# Mutations in a minibinder against a DUF3363 domain-containing protein

The target is a DUF3363 domain-containing protein from Hyphomicrobiales, possibly a single domain of it.

Target sequence: MPKDLPERLERTEIDRVGRQMAAVRGLSYTPSKPGEYVSGSLKDGINLASGRFAMLDDGIGFQLVPWQAALDLRIGQHISGVVRDGGGVDWSFARKPGLGL

Starting binder, 86 residues: SKLDQFKKALKAANLDGKFPTAKNFEKEAEKILDDAKKNGESKKKIKKKLNKSADKAQKDLSKEKDVSPTDADNFTIIVSALIIFL

The predicted pose of the binder on its target:
Amino acid sequence: MPKDLPERLERTEIDRVGRQMAAVRGLSYTPSKPGEYVSGSLKDGINLASGRFAMLDDGIGFQLVPWQAALDLRIGQHISGVVRDGGGVDWSFARKPGLGL
Amino acid sequence: SKLDQFKKALKAANLDGKFPTAKNFEKEAEKILDDAKKNGESKKKIKKKLNKSADKAQKDLSKEKDVSPTDADNFTIIVSALIIFL
């Protein structure tokens, strides 16, 4: 069994879900590839038997990534990060809370 | 319309004609959206009603005869596409 098979199966499933959602609404889905930058407004997660997926809406389309605990309190926020080789995203939450800003 | 896209997707996935639960949700979603248009309801309120109805439909579908795990996931994906991008 190839050592990267679990990562390849997860990516294939994420892409299948993304393409299906895109087809429903006629939206643009962009695959998330390792090393690439992802950015967008974090929408609520989608819970499937295969796992929970986070959706990033960038105004022209959307991307999907696996859900991570770091996202639990950030729904509705604009977030960005770099996709990791093993899955998931290295999120940058450098944007400050809006105390009077 | 978003409702028409949703109905088309359910038909393409062979859900609305095969499973009464999916057809009942389709009718309920149509009523929720029609009432919201007449009453000028906010998207937040519409999504809350749709999510409540969708949660019940997802539970009912999982108990329905001849529903595969793939059918259940496809229903969830299609419903989520309607609600999230409302």

The target site combines a helical face (including V17, Q20, M21, V24 and R25), strands (I46, L48, M55, F62) and nearby loops. The binder meets it with helices 1 and 4 and its terminal loops. All structures and effects reported here are computed, not measured. Mutations are always in the binder, and each mutant is compared with its parent, the best design so far.

## Q5G, A9E and I84L

Binder Q5 hydrogen-bonds to target R25, A9 rests on target V24, and I84 lies against target K43 and M55. The modeled complex suggests that these mutations tighten binding. G5 only grazes V24, E9 covers target A23 and V24, and L84 keeps M55. Binder I78 also gains target Q20. No single mutation can be credited, and the set becomes the parent.

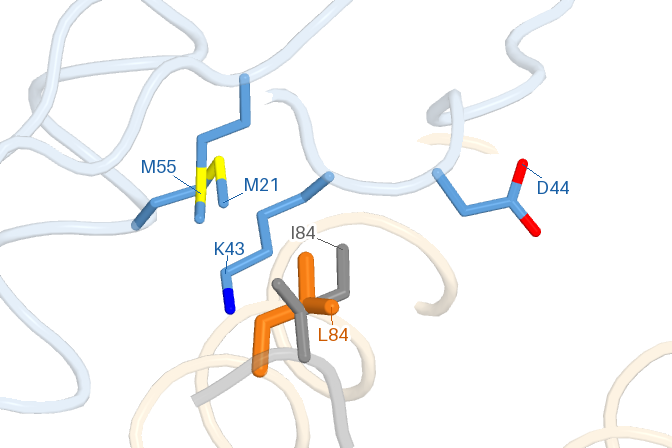
I84L beside target M21, K43, D44 and M55, with the old side chain gray, the new one orange and target residues blue. Throughout, dashed lines are the polar contacts of just the one model drawn; the text follows the consensus of the predictions, so the two can differ.

## K2I, E9I and N74T

Binder K2 sits near the similarly charged target R25, E9 contacts target A23 and V24, and N74 hydrogen-bonds to target R16. The predicted outcome is a large loss of affinity. I2 has no stable contact, I9 retains only V24, and T74 merely brushes target Q20. The lost hydrogen bond may outweigh any relief of charge repulsion.

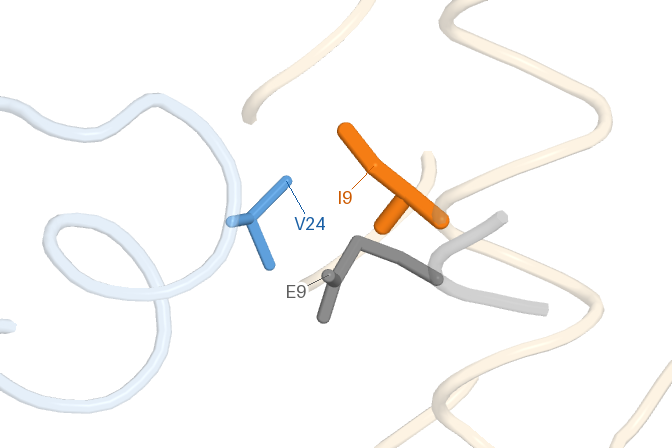
E9I near target V24, with the old binder superposed on the new pose.

## A81G

Binder A81 nestles against target M21 and V24. According to the prediction, glycine here makes the binder much worse at holding the target. G81 scarcely reaches target M21 and R25, and binder F85 loses R25. In this parent, removing the methyl group may leave the packing too loose.

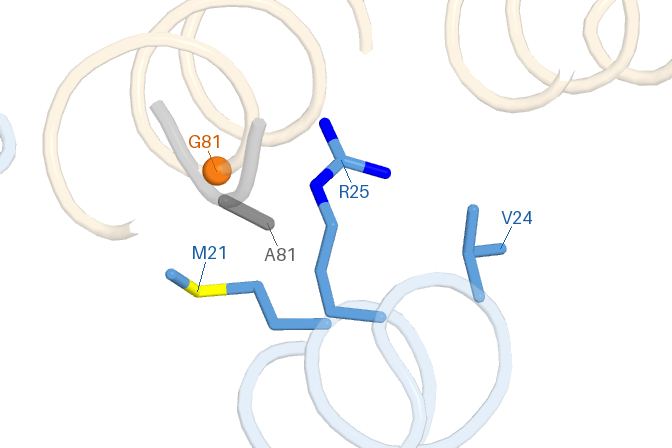
A81G with target M21, V24 and R25.

## K2I, G5Q and N74T

Binder K2 lies near target R25, G5 grazes target V24, and N74 bonds to target R16. With these mutations, modeled binding weakens sharply. I2 makes no lasting contact, Q5 only skims R25, and T74 loses the hydrogen bond, perhaps because threonine is too short. Binder I78 also leaves target Q20 and V24.

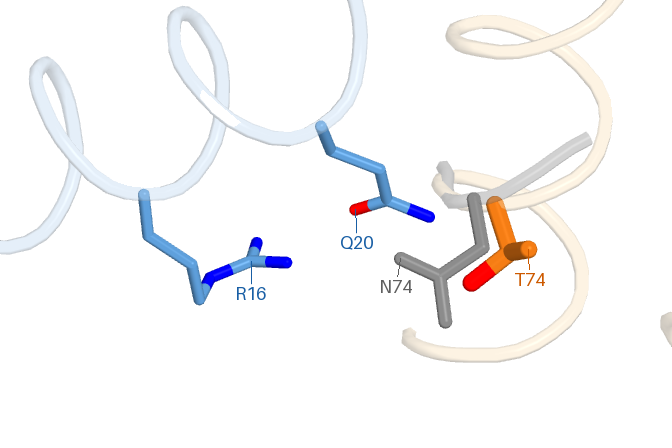
N74T with target R16 and Q20.

## P69A and D73L

Binder P69 has no regular partner, whereas D73 lies against target L48 and A49 and hydrogen-bonds to the A49 backbone. We would expect this mutant to bind far more weakly than the parent. A69 stays clear of the target, L73 makes only glancing contacts, and binder T76 and I77 lose L48. Leucine cannot accept the hydrogen bond, which probably anchors this end of helix 4.

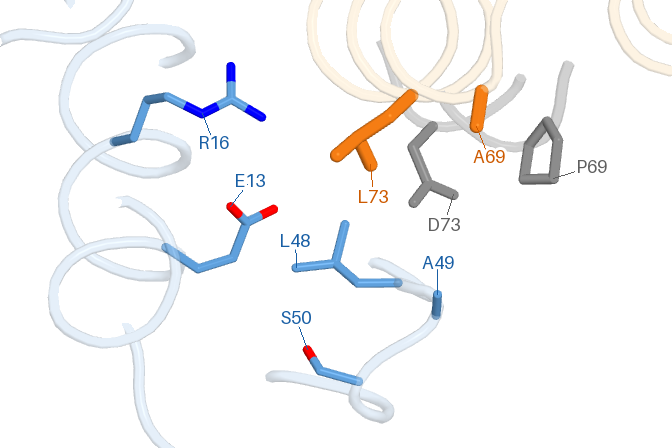
D73L and P69A with target E13, R16, L48, A49 and S50.

## G5Q

Binder G5 makes only marginal contact with target V24. The model suggests that restoring the starting glutamine greatly loosens binding. No reliable bound arrangement emerges. Glutamine was accommodated in the starting design, so the benefit of glycine may depend on the accompanying E9 and L84.

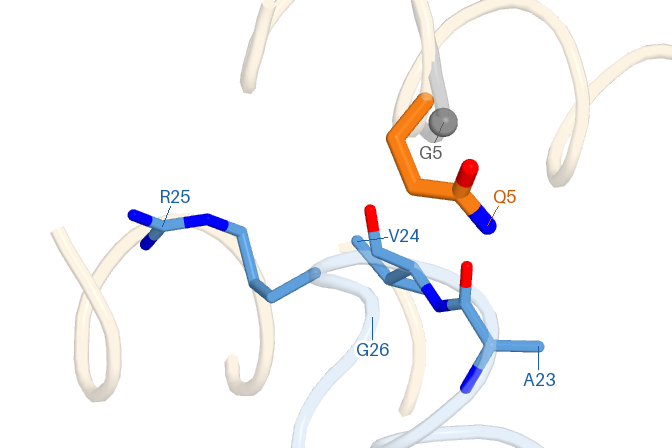
G5Q superposed on the earlier design's pose, with target A23, V24, R25 and G26.

## F6R and L86I

Binder F6 lightly touches target V24, and L86 lightly touches target R25. The prediction is a steep drop in affinity. I86 remains peripheral, while R6 places a positive charge near R25. That repulsion may contribute, despite a new salt bridge between binder E9 and R25.

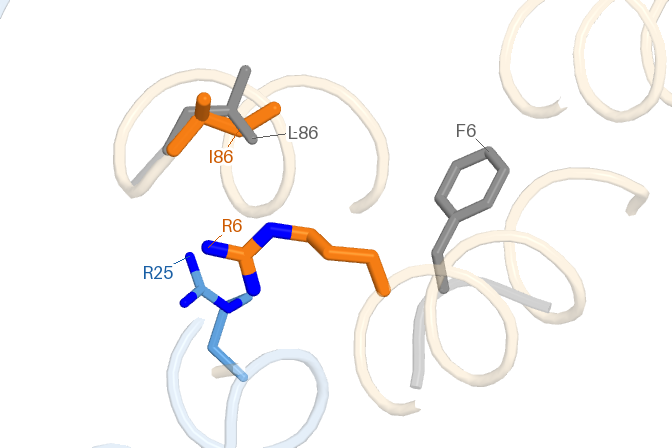
F6R and L86I near target R25, with the old binder superposed on the new pose.

## I77L, I78Y and L86F

Binder I77 sits among target V17, Q20, M21 and L48, I78 contacts target Q20 and V24, and L86 skims target R25. The mutant is predicted to hold the target much less well. The model cannot place it with confidence. Reshaping adjacent interface residues could disrupt the seating of helix 4.

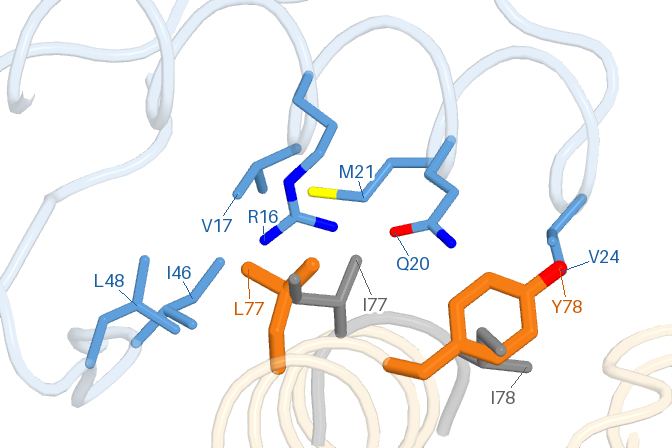
I77L and I78Y with target R16, V17, Q20, M21, V24, I46 and L48.

## I77L

Binder I77 bridges the target helix and strand residue L48. With leucine alone, computed binding falls sharply. No dependable complex is obtained, so this mutation could account for the preceding result. Both side chains are hydrophobic and equal in size, which suggests that isoleucine's branching matters.

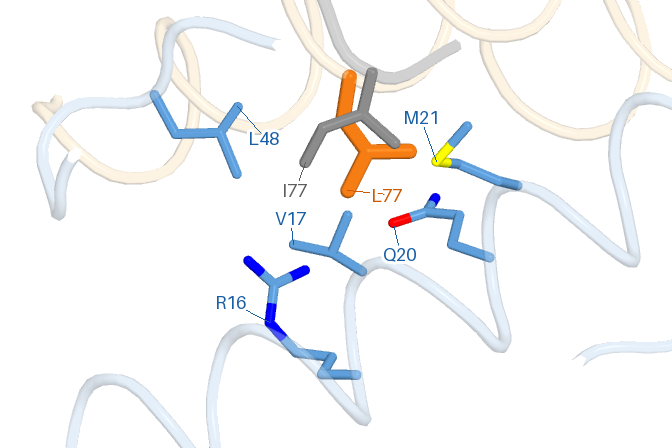
I77L with target R16, V17, Q20, M21 and L48.

## E9D, D73F and I77L

Binder E9 covers target A23 and V24, D73 bonds to the target A49 backbone, and I77 fills the patch around target M21. Expected binding is far weaker than the parent's. The binder's placement is uncertain. Phenylalanine cannot make the aspartate's hydrogen bond, but I77L alone is as disruptive, obscuring the other effects.

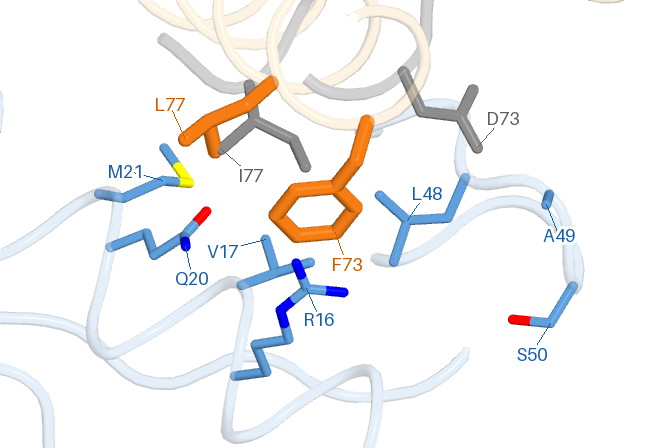
I77L and D73F with target R16, V17, Q20, M21, L48, A49 and S50.

## A81Y

Binder A81 lies close against target M21 and V24. Modeling suggests that tyrosine loosens binding severely. The mutant has no well-defined pose, probably because the aromatic ring cannot fit where helix 4 closely approaches the target.

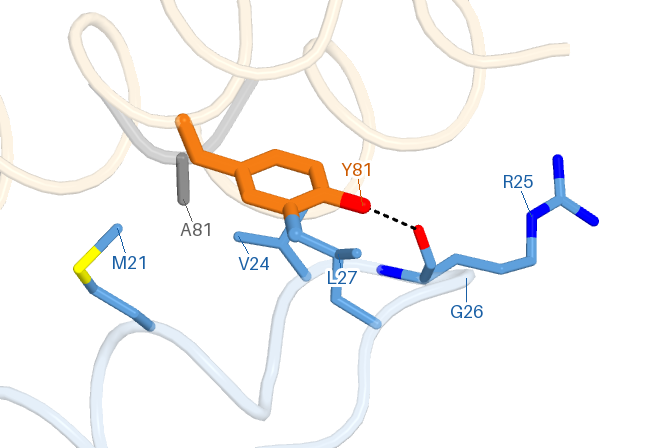
A81Y with target M21, V24, R25, G26 and L27.

## S80T

Binder S80 contacts target I46. The predicted outcome is a gain of affinity. T80 keeps I46, and binder D73 adds a hydrogen bond to the target S50 backbone. The extra methyl group may seat helix 4 more snugly against the hydrophobic strands. This mutant becomes the parent.

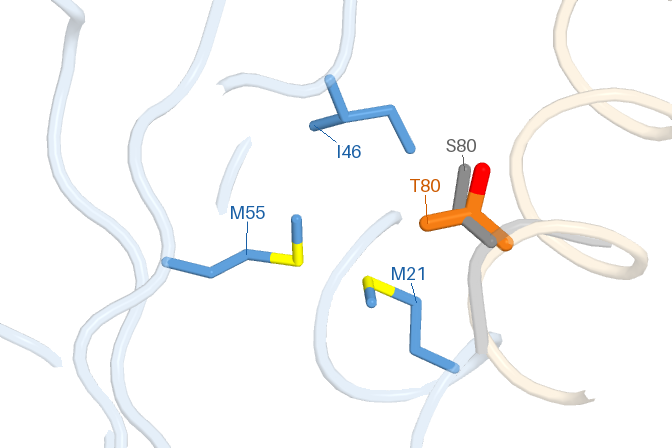
S80T with target M21, I46 and M55.

## E9R and F85S

Binder E9 contacts target A23 and V24, while F85 sits among target M21, R25, L27 and F62. By the prediction, this pair leaves the binder far less able to hold the target. No convincing complex forms in the model. Serine removes a large hydrophobic anchor, and arginine may repel R25, so either could be responsible.

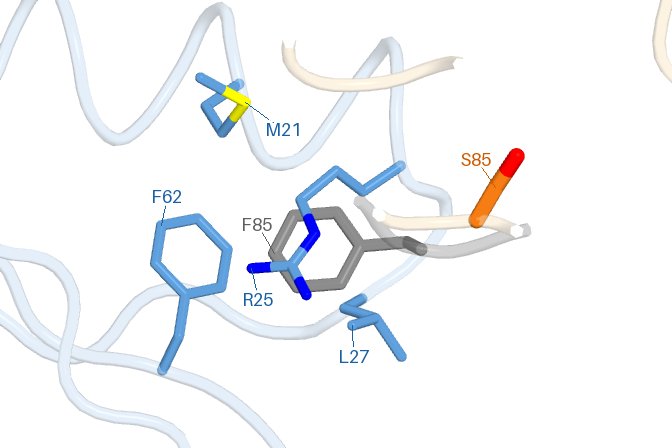
F85S with target M21, R25, L27 and F62.

## K2E, A81G and L86Q

Binder K2 and L86 only graze target R25, and A81 contacts target M21 and V24. With these mutations, predicted binding weakens greatly. E2 forms a salt bridge with R25, G81 bonds to R25 through the backbone, and Q86 disengages. These gains apparently do not offset the hydrogen bonds lost from binder D73 to target S50 and from binder N74 to target R16.

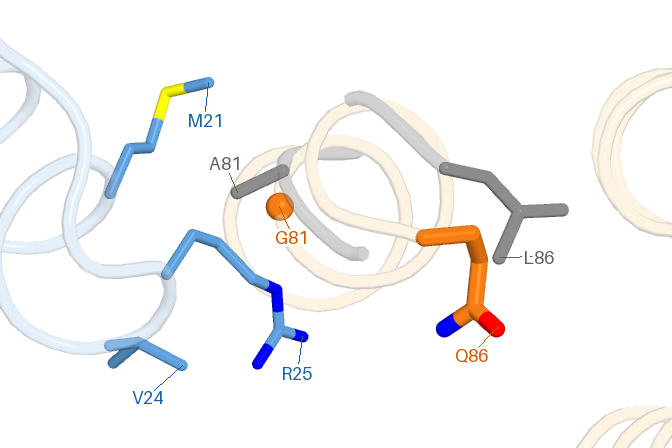
A81G and L86Q with target M21, V24 and R25.

## F6W

Binder F6 just reaches target V24. We would expect the tryptophan mutant to bind much more weakly than the parent. W6 skims target R25, binder E9 trades target A23 and V24 for a salt bridge with R25, and binder D73 loses its bond to target S50. The larger ring may displace helix 1.

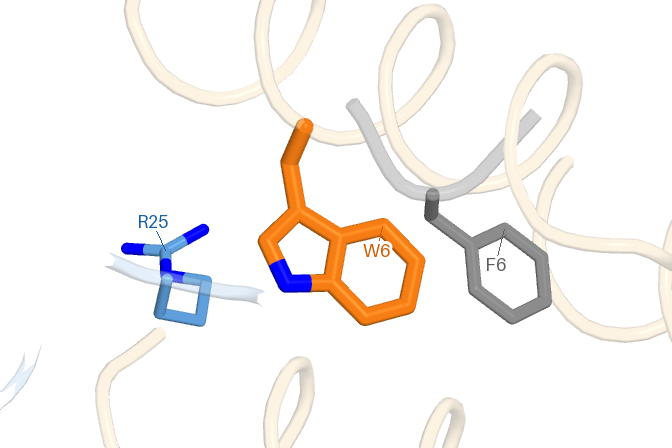
F6W near target R25, with the old binder superposed on the new pose.

## I78L and A81G

Binder I78 lies against target Q20 and V24, and A81 against target M21 and V24. The modeled complex suggests that the pair tightens binding. L78 keeps both partners, while G81 makes only light contacts. Binder F6 now rests on V24, N74 bonds to Q20, and T80 reaches M21. Glycine was unfavorable in earlier backgrounds, so it may allow a closer approach only alongside L78, although I78L is not tested alone. Both mutations are carried forward.

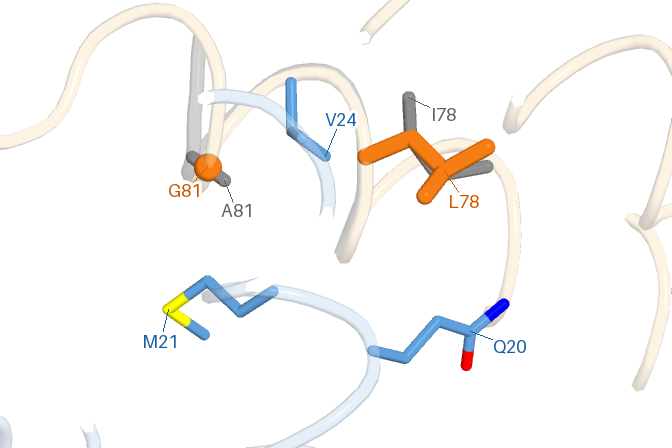
A81G and I78L with target Q20, M21 and V24.

## I77F

Binder I77 still occupies the space among target V17, Q20, M21 and L48. The predicted result is a major loss of affinity. The model finds no trustworthy pose. Together with I77L, this suggests a pocket that selects for shape as well as hydrophobicity.

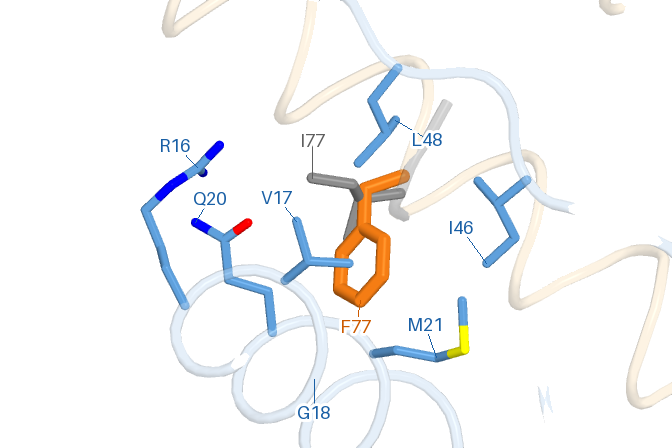
I77F with target R16, V17, G18, Q20, M21, I46 and L48.

## F6L and F85N

Binder F6 rests on target V24, and F85 on target L27, K43, D57 and F62. According to the prediction, the mutant holds the target far less well. L6 preserves the V24 contact, but N85 retains only L27. Losing the aromatic ring at position 85 is the likelier cause.

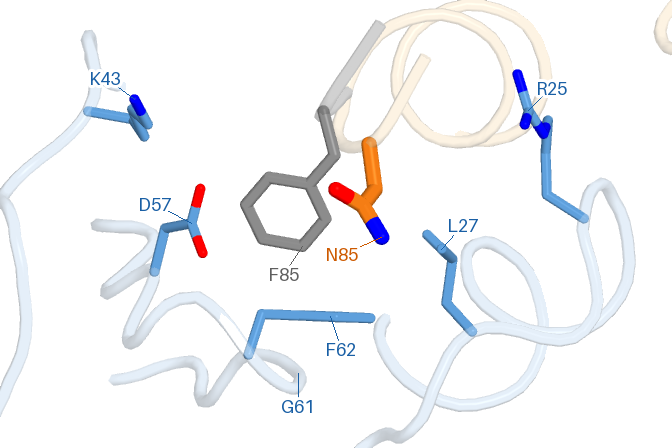
F85N with target R25, L27, K43, D57, G61 and F62.

## A12K, L33F and L78I

Binder A12 and L33 have no consistent target contact, while L78 meets target Q20 and V24. With these mutations, modeled binding drops steeply. The binding mode is unresolved. Restoring I78 recreates its earlier unfavorable pairing with G81, but K12 or F33 could also disturb the binder's fold.

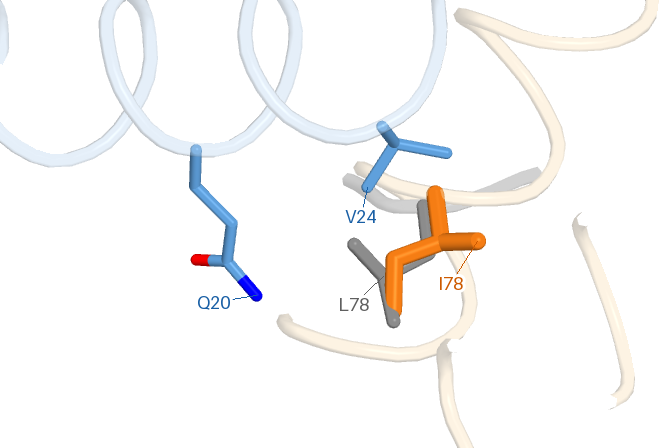
L78I with target Q20 and V24.

## The resulting design and what the target favors

The best design carries Q5G, A9E, I78L, S80T, A81G and I84L. It has a confidently modeled interface and is predicted to bind far better than the starting binder.

Final sequence: SKLDGFKKELKAANLDGKFPTAKNFEKEAEKILDDAKKNGESKKKIKKKLNKSADKAQKDLSKEKDVSPTDADNFTILVTGLILFL

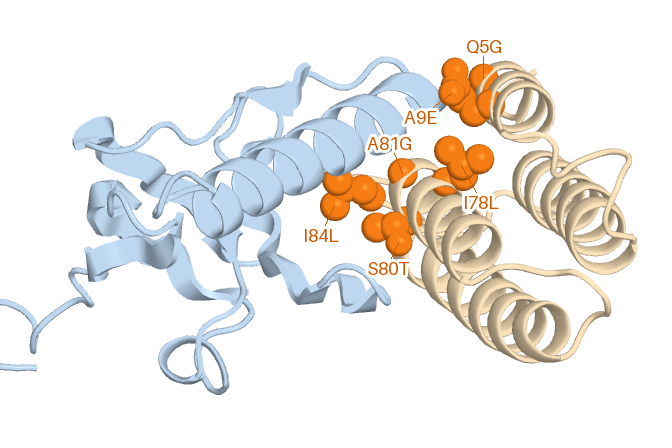
The final complex, with the target pale blue, the binder pale orange and side chains that differ from the start as orange spheres.

The predictions favor a closely fitted helix 4. Its center needs isoleucine at binder position 77, among target V17, Q20, M21 and L48, and threonine at 80, against target M21, I46 and M55. Position 81 should stay small, with glycine favored only in the company of L78.

Polar side chains appear to secure the edge: binder D73 bonds to the backbone of target A49 and S50, and binder N74 to target R16 and Q20. In the terminal loop, the models favor hydrophobic L84 and aromatic F85 against target F62. On helix 1, they favor G5, with F6 and E9 covering target V24.

The predictions argue against leucine or phenylalanine at binder position 77, and against bulk at 81 or tryptophan at 6. Mutants that put polar residues at 85, hydrophobic ones at 73 or arginine near target R25 also fare poorly, though always alongside other mutations. A new salt bridge to R25 never compensates in these models for disruption elsewhere in the interface.